# Fitting a minibinder to a NifU family protein

The starting design is an 84-residue minibinder resting against a mostly helical face of a NifU family protein from Saprospirales.

Target sequence, possibly a single domain: MSTAEKNDLLQKIDTALNDVRPHLKVDGGNVEVVDITDDNIVKIKWVGTCVNCNMSEMTMRAGIEQTLRNKIPEIQSVEAINGLTIQNHP

Starting binder: SDDFDEFLEMFPESNREELREHLPPEFREFFKKFRKAAGSGKGNKKEAYRRLFREFLREMRKKHGHKFKPSAFLLIFHILMENQ

The binder's helix 5 lays Ala72, Leu75, Ile76 and Ile79 against the target, with Ser71 hydrogen bonding to target Asp27. Its helix 2 lies alongside target Met58, Arg61, Ala62 and Glu65.

Every structure here, and every gain, loss or tie, is computed rather than measured. Each candidate mutates the current lead, initially the starting design, and is compared with it.

## 1. Binder position 72

What follows from mutating Ala72 to Tyr?

The candidate underperforms badly in silico and is dropped. Alanine sits against target Ser56, Thr59 and Met60, whereas tyrosine meets Met55 and Thr59. The binder shifts, and its Phe11, Leu19 and Leu75 each lose packing, suggesting that the rigid ring fits poorly here.

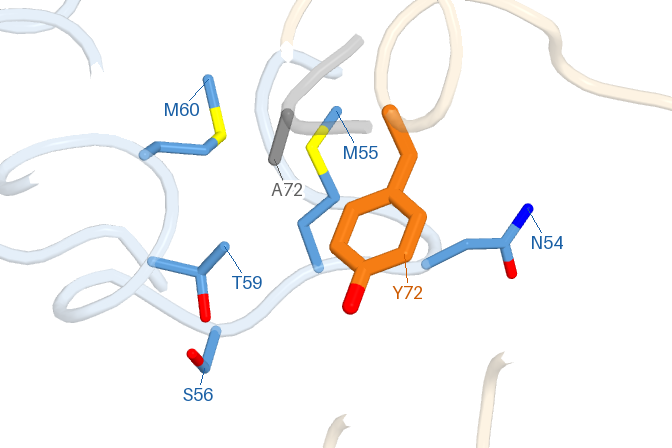
Ala72 to Tyr, with the old side chain gray, the new one orange and target residues, including Met55 and Thr59, blue. These views use one predicted model apiece and draw its polar contacts as dashes; the text follows the consensus of the predictions, so the two can differ.

## 2. Binder position 10

Does changing Met10 to Ser matter?

It brings a predicted loss, so methionine stays. Both residues only graze target Gln66, leaving the result unexplained by contacts.

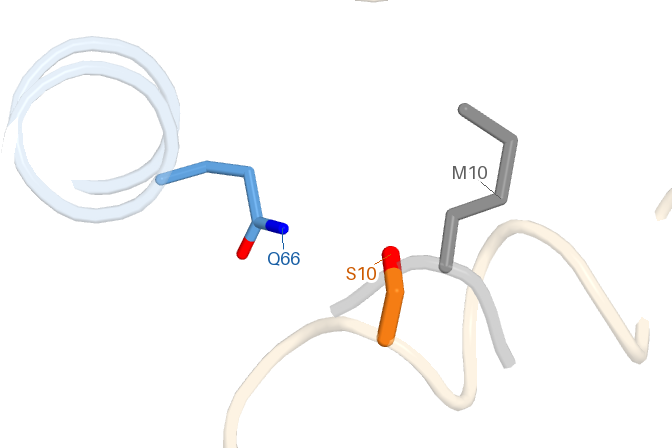
Met10 to Ser beside target Gln66.

## 3. Binder position 75

How does Leu75 to Phe fare?

The predicted loss is large, and the lead stands. Leucine nestles among target Val20, His23, Gly63 and Ile64; with phenylalanine, no reliable pose emerges. The flat ring is probably too bulky for this hydrophobic pocket.

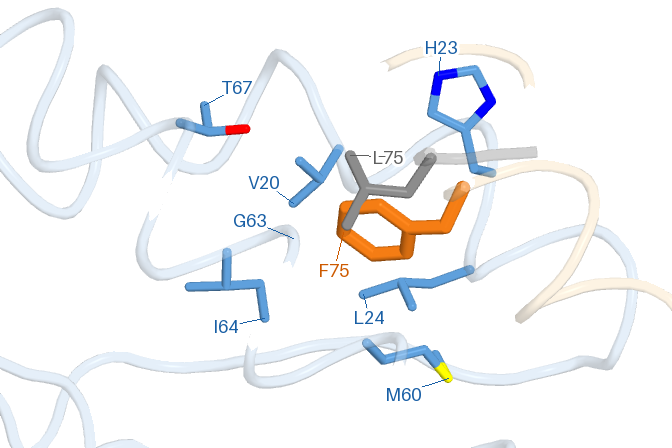
Leu75 to Phe among target Val20, His23, Gly63 and Ile64.

## 4. Binder position 75

What about Leu75 to Ile?

This candidate outperforms in silico and becomes the current lead. Isoleucine keeps target Val20, His23 and Gly63 and exchanges Ile64 for Leu24. The binder resettles, its Ser71 now hydrogen bonding to target Asn54. The isomers differ in branching, so shape probably explains the gain.

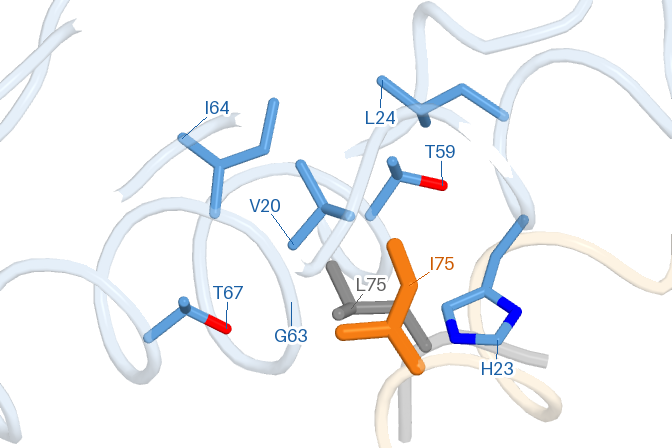
Leu75 to Ile near target Val20, His23, Leu24 and Gly63.

## 5. Binder position 72

What happens when Ala72 goes to Gly?

The prediction is essentially unchanged, and alanine stays. Its methyl group, now against target Met58 and Thr59, gives way to glancing contact with Thr59 and Met60. In the shifted pose, binder Glu18 forms a salt bridge with target Arg61, which may offset lost packing.

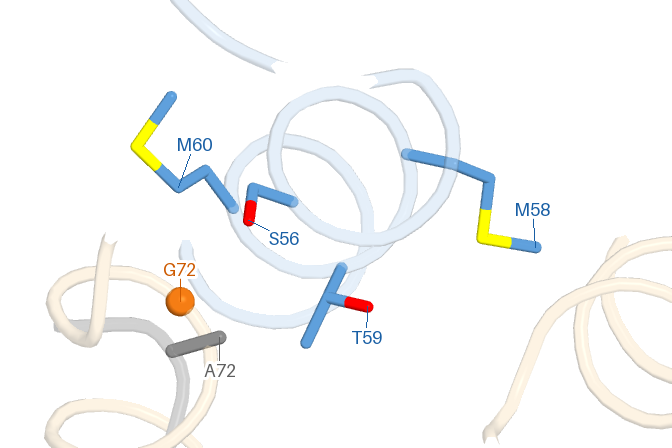
Ala72 to Gly near target Met58, Thr59 and Met60.

## 6. Binder positions 18, 19 and 76

How do Glu18 to Met, Leu19 to Ser and Ile76 to Phe work together?

They underperform in silico and are discarded. Methionine removes a negative charge near target Glu57 and rests on Met58, but serine gives up leucine's contact with target Ala62. Position 76 moves from target Met58 and Ala62 to Thr59 and Gly63. Lost leucine packing could matter, though no mutation is isolated.

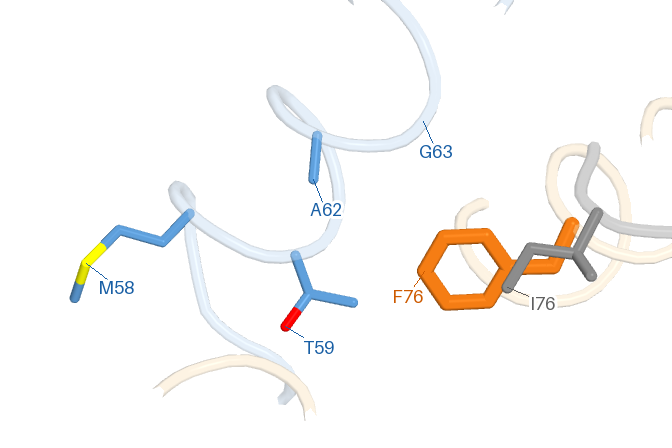
Ile76 to Phe with target Met58, Thr59, Ala62 and Gly63.

## 7. Binder positions 69, 74 and 75

What comes of Lys69 to His, Leu74 to Thr and Ile75 to Val?

A large predicted loss leaves the lead in place. No dependable pose remains. In the lead, Lys69 touches target Asp27, Leu74 covers target His23 and Val26, and Ile75 fills the pocket. Shrinking both hydrophobic neighbours may leave too little surface to bury.

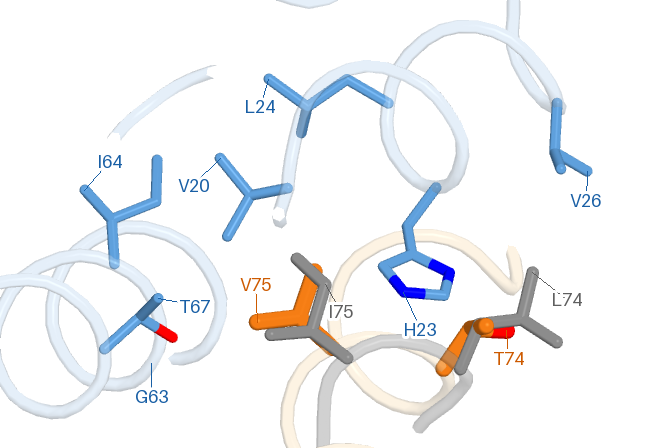
Ile75 to Val and Leu74 to Thr near target Val20, His23 and Val26.

## 8. Binder position 75

Where does Ile75 to Met leave the design?

It underperforms in silico, so isoleucine remains. Methionine keeps the same target neighbours and adds Thr59, so lost contacts are not the explanation. Ordering its more flexible chain may cost more than the extra reach returns.

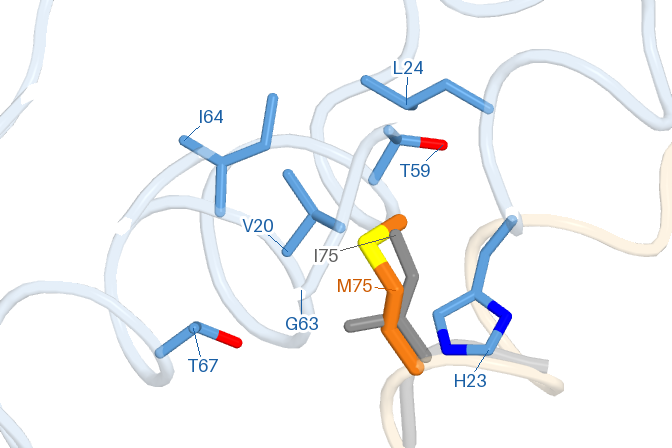
Ile75 to Met among target Val20, His23, Leu24, Thr59 and Gly63.

## 9. Binder positions 11, 15 and 69

What is the effect of Phe11 to Leu, Asn15 to Arg and Lys69 to Gln?

The result is a predicted loss, and none is kept. Leucine only brushes target Ala62 and Gln66, where phenylalanine packs. Arginine forms salt bridges with target Glu65 and Glu79 but approaches the positive Arg61. Glutamine adds hydrogen bonds to the target backbone at Val51 and Cys53. Weaker packing and repulsion may outweigh these polar additions.

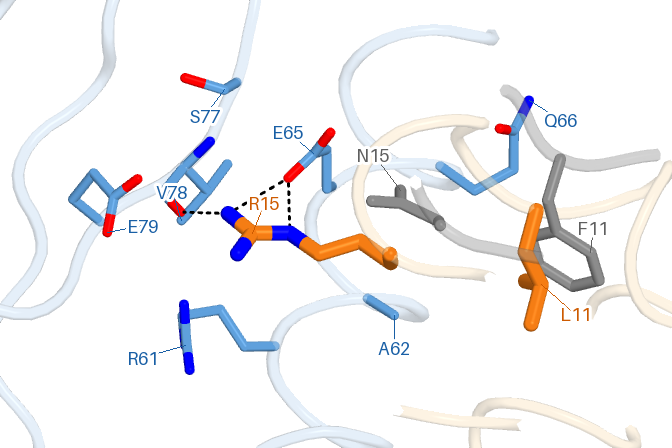
Asn15 to Arg and Phe11 to Leu near target Arg61, Glu65, Gln66 and Glu79.

## 10. Binder position 15

And Asn15 to Lys on its own?

It ties in silico, and the lead is retained. The hydrogen bond to target Glu65 becomes a salt bridge, while packing against target Arg61 gives way to a close approach of like charges. Attraction and repulsion plausibly cancel.

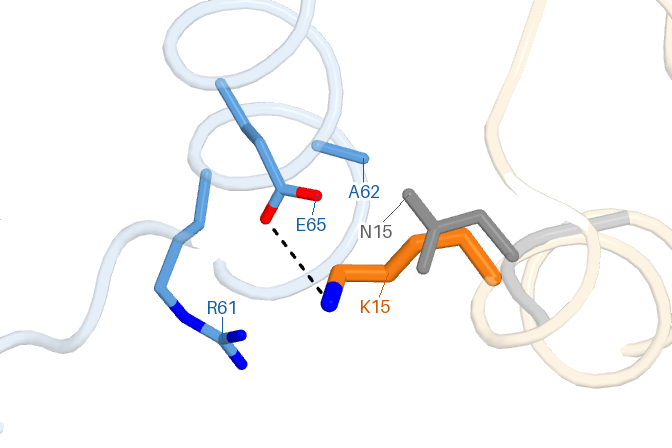
Asn15 to Lys with target Arg61, Ala62 and Glu65.

## 11. Binder positions 12, 69 and 71

How does the design respond to Pro12 to Arg, Lys69 to Tyr and Ser71 to Gln?

It underperforms severely in silico, so all are dropped. The complex cannot be placed reliably. In the lead, Pro12 skims target Gln66 and Arg69, while Lys69 and Ser71 adjoin target Asp27. Glutamine may crowd serine's snug site, but the other mutations could also be responsible.

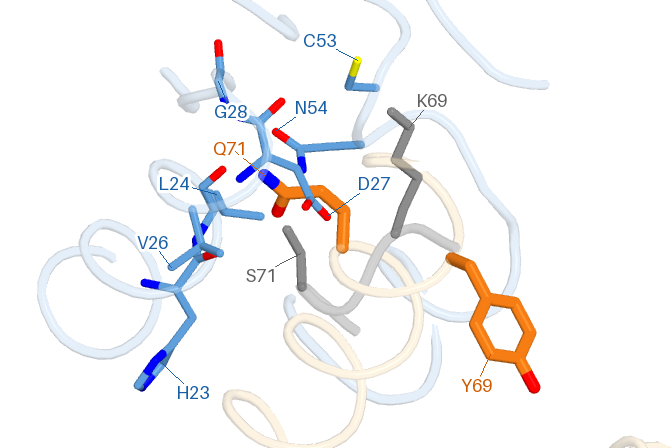
Ser71 to Gln and Lys69 to Tyr, overlaid on the lead's pose near target Asp27 and Asn54.

## 12. Binder positions 15, 18 and 72

What do Asn15 to Tyr, Glu18 to His and Ala72 to Lys produce?

They give a predicted gain and together form the new lead. Tyrosine spreads across target Met58, Arg61, Ala62 and Glu65, hydrogen bonding to both charged residues without a charge of its own. Histidine removes the repulsion with target Glu57, packs against Met58 and hydrogen bonds to Thr59. Lysine lies along target Ser56 and Thr59, perhaps bending where a ring could not. Any of these may contribute.

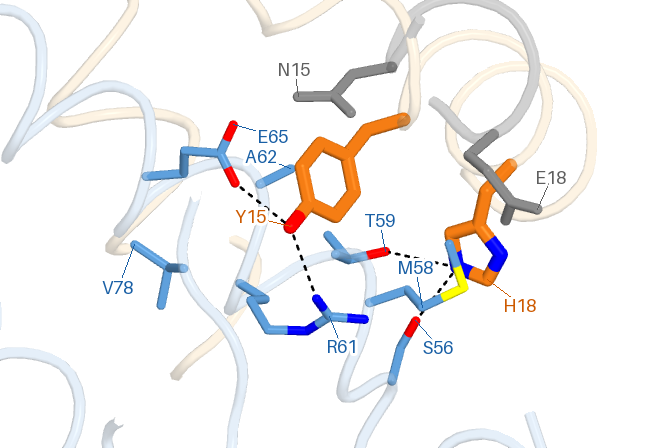
Asn15 to Tyr and Glu18 to His against target Met58, Thr59, Arg61 and Glu65.

## 13. Binder positions 11, 23 and 78

What results from Phe11 to His, Leu23 to Phe and His78 to Tyr?

The predicted loss is steep, and the lead holds. No trustworthy pose is found. In the lead, Phe11 covers target Ala62 and Gly63, Leu23 grazes target Thr59, and His78 meets target Asp19. A more polar ring at 11 or extra bulk elsewhere could be the cause.

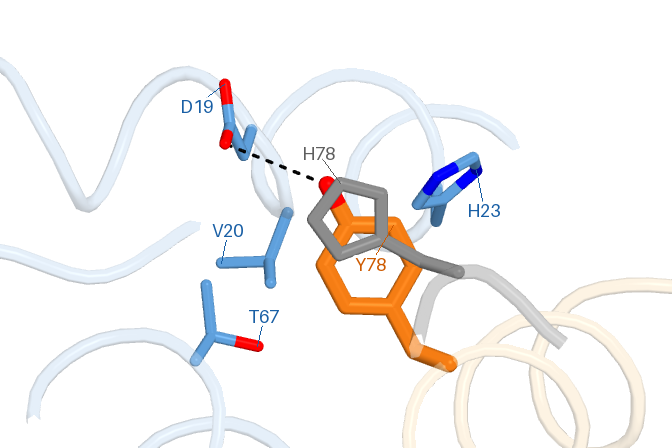
His78 to Tyr near target Asp19, His23 and Thr67.

## 14. Binder position 82

Does Glu82 to Gln make a difference?

The predicted effect is neutral, so glutamate stays. Glutamine preserves the hydrogen bond to target Asn70 and removes a like charge near target Asp19. That repulsion seems to cost little, perhaps because water screens it.

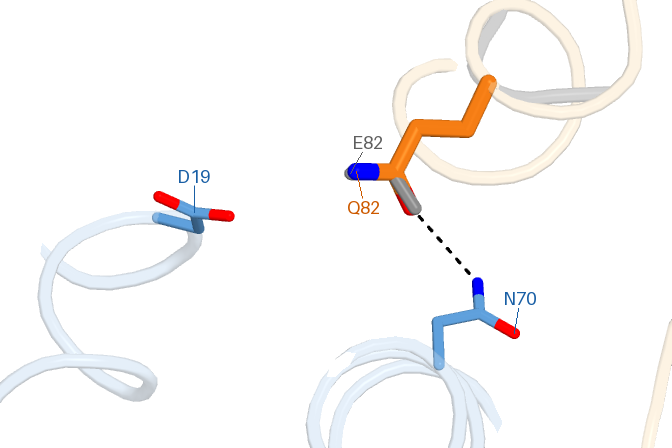
Glu82 to Gln with target Asp19 and Asn70.

## 15. Binder positions 23, 70 and 75

How do Leu23 to Lys, Pro70 to Thr and Ile75 to Ser turn out?

The candidate underperforms by a wide margin in silico and is set aside. Its placement is uncertain. The lead's Leu23 is peripheral and its Pro70 touches target Asp27, while Ile75 contacts target Val20, His23, Leu24, Met60 and Gly63. Small, polar serine in that pocket is the likeliest cause, though it is not tested alone.

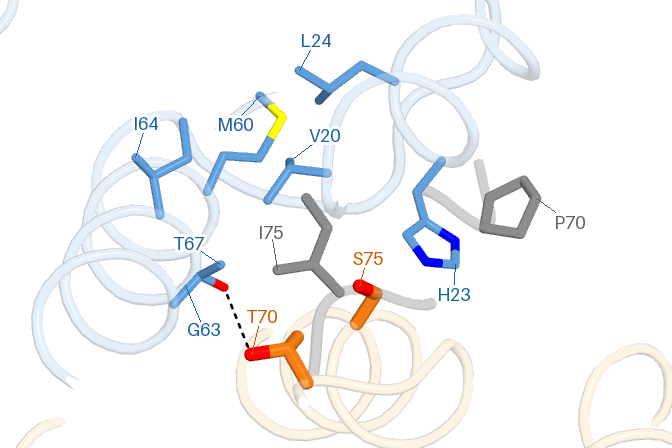
Ile75 to Ser and Pro70 to Thr, with target Val20, His23, Leu24 and Met60.

## 16. Binder positions 69, 71 and 79

What follows from Lys69 to Arg, Ser71 to Ala and Ile79 to Val?

The combination outperforms in silico and takes the lead. Arginine keeps target Asp27, reaches Cys53 and hydrogen bonds to the Val51 backbone. Alanine loses serine's side-chain hydrogen bonds but retains the backbone bond to target Asp27, so the hydroxyl appears dispensable here. Valine keeps target Gln66 and trades Thr67 for Gly63. The credit cannot be divided.

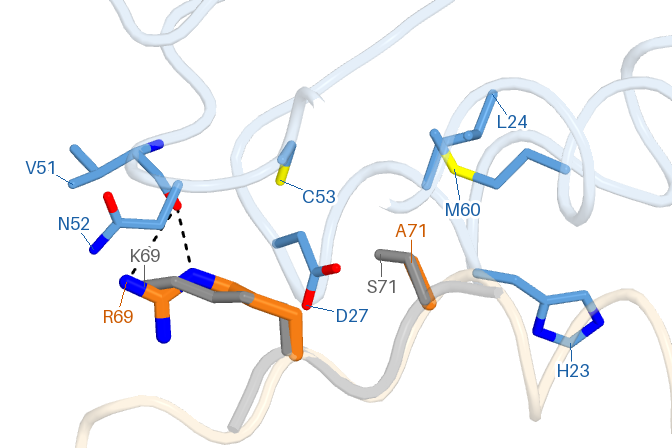
Ser71 to Ala and Lys69 to Arg near target Asp27, Val51 and Cys53.

## 17. Binder positions 15, 69 and 79

What about Tyr15 to Trp, Arg69 to Gln and Val79 to Ile?

A large predicted loss follows, and the lead is unchanged. Tryptophan lacks tyrosine's hydroxyl and loses the hydrogen bonds to target Arg61 and Glu65. Glutamine keeps target Asp27 but not Val51 or Cys53, while isoleucine matches valine's contacts. Binder Phe11 and Pro12 also lose packing, pointing to positions 15 and 69 more than 79.

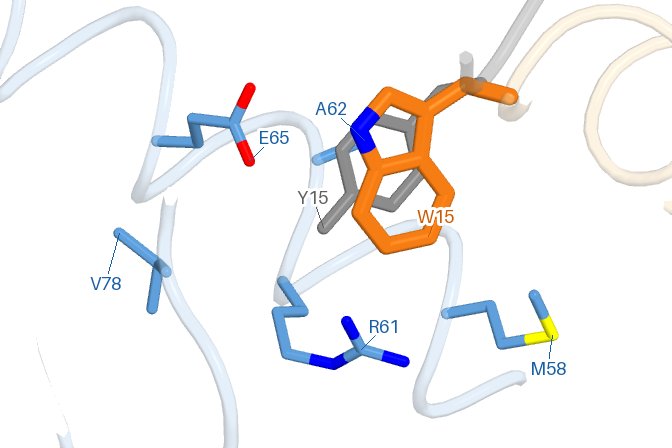
Tyr15 to Trp against target Met58, Arg61, Ala62 and Glu65.

## 18. Binder positions 11, 12 and 74

How do Phe11 to Arg, Pro12 to Glu and Leu74 to Gln perform?

They underperform heavily in silico and are not adopted. The charged loop residues make no lasting contact, abandoning target Ala62, Gly63, Glu65 and Gln66, and binder Tyr15 loses target Glu65. Glutamine keeps leucine's neighbours and adds a hydrogen bond to target His23, so the loop is the likelier problem.

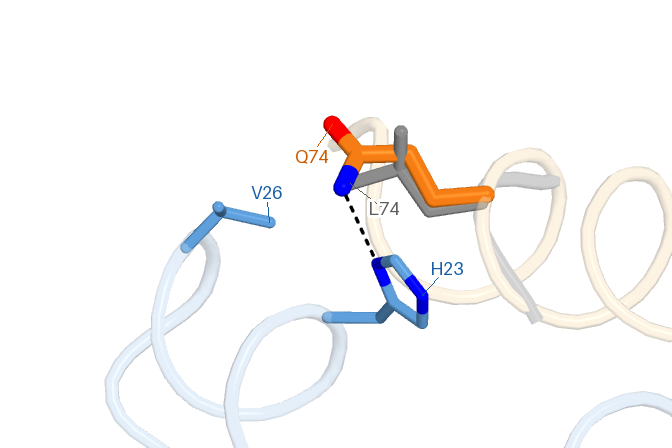
Leu74 to Gln beside target His23 and Val26.

## What this target asks of a binder

Candidate 16 is the best overall, far outperforming the start in silico with a confidently modelled interface. It carries Tyr15, His18, Arg69, Ala71, Lys72, Ile75 and Val79.

Final binder: SDDFDEFLEMFPESYREHLREHLPPEFREFFKKFRKAAGSGKGNKKEAYRRLFREFLREMRKKHGHKFRPAKFLIIFHVLMENQ

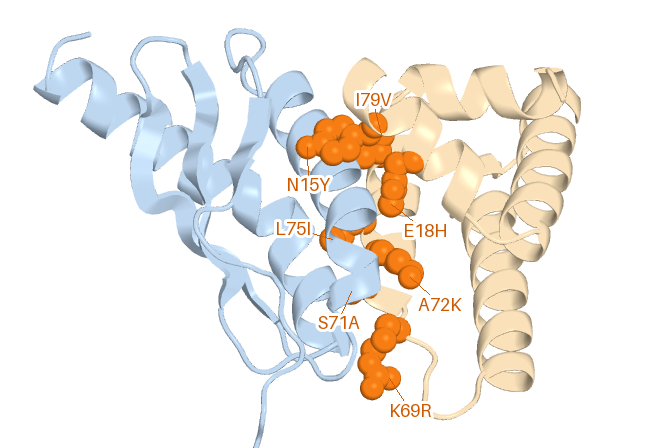
The final complex, with the target pale blue, the binder pale orange and side chains that differ from the start as orange spheres.

The predictions most clearly favor a branched, medium-sized hydrophobic residue at binder position 75, in the pocket around target Val20, His23 and Leu24. Isoleucine does best, ahead of leucine, methionine and phenylalanine.

Evidence from combined mutations is less certain. On the binder, it favors Tyr15 spanning target Arg61 and Glu65, His18 by target Met58 and Thr59, Arg69 reaching the target's Val51 loop, a small residue at 71 and flexible lysine at 72. Nonpolar Phe11, Pro12, Leu19, Leu74, Ile76 and Val79 supply the surrounding packing.

The predictions argue against tyrosine at 72, phenylalanine at 75 and serine at 10, and more tentatively against shrinking 75 or placing charges at 11 and 12. An added salt bridge at 15 or a neutralized Glu82 brings no predicted benefit alone.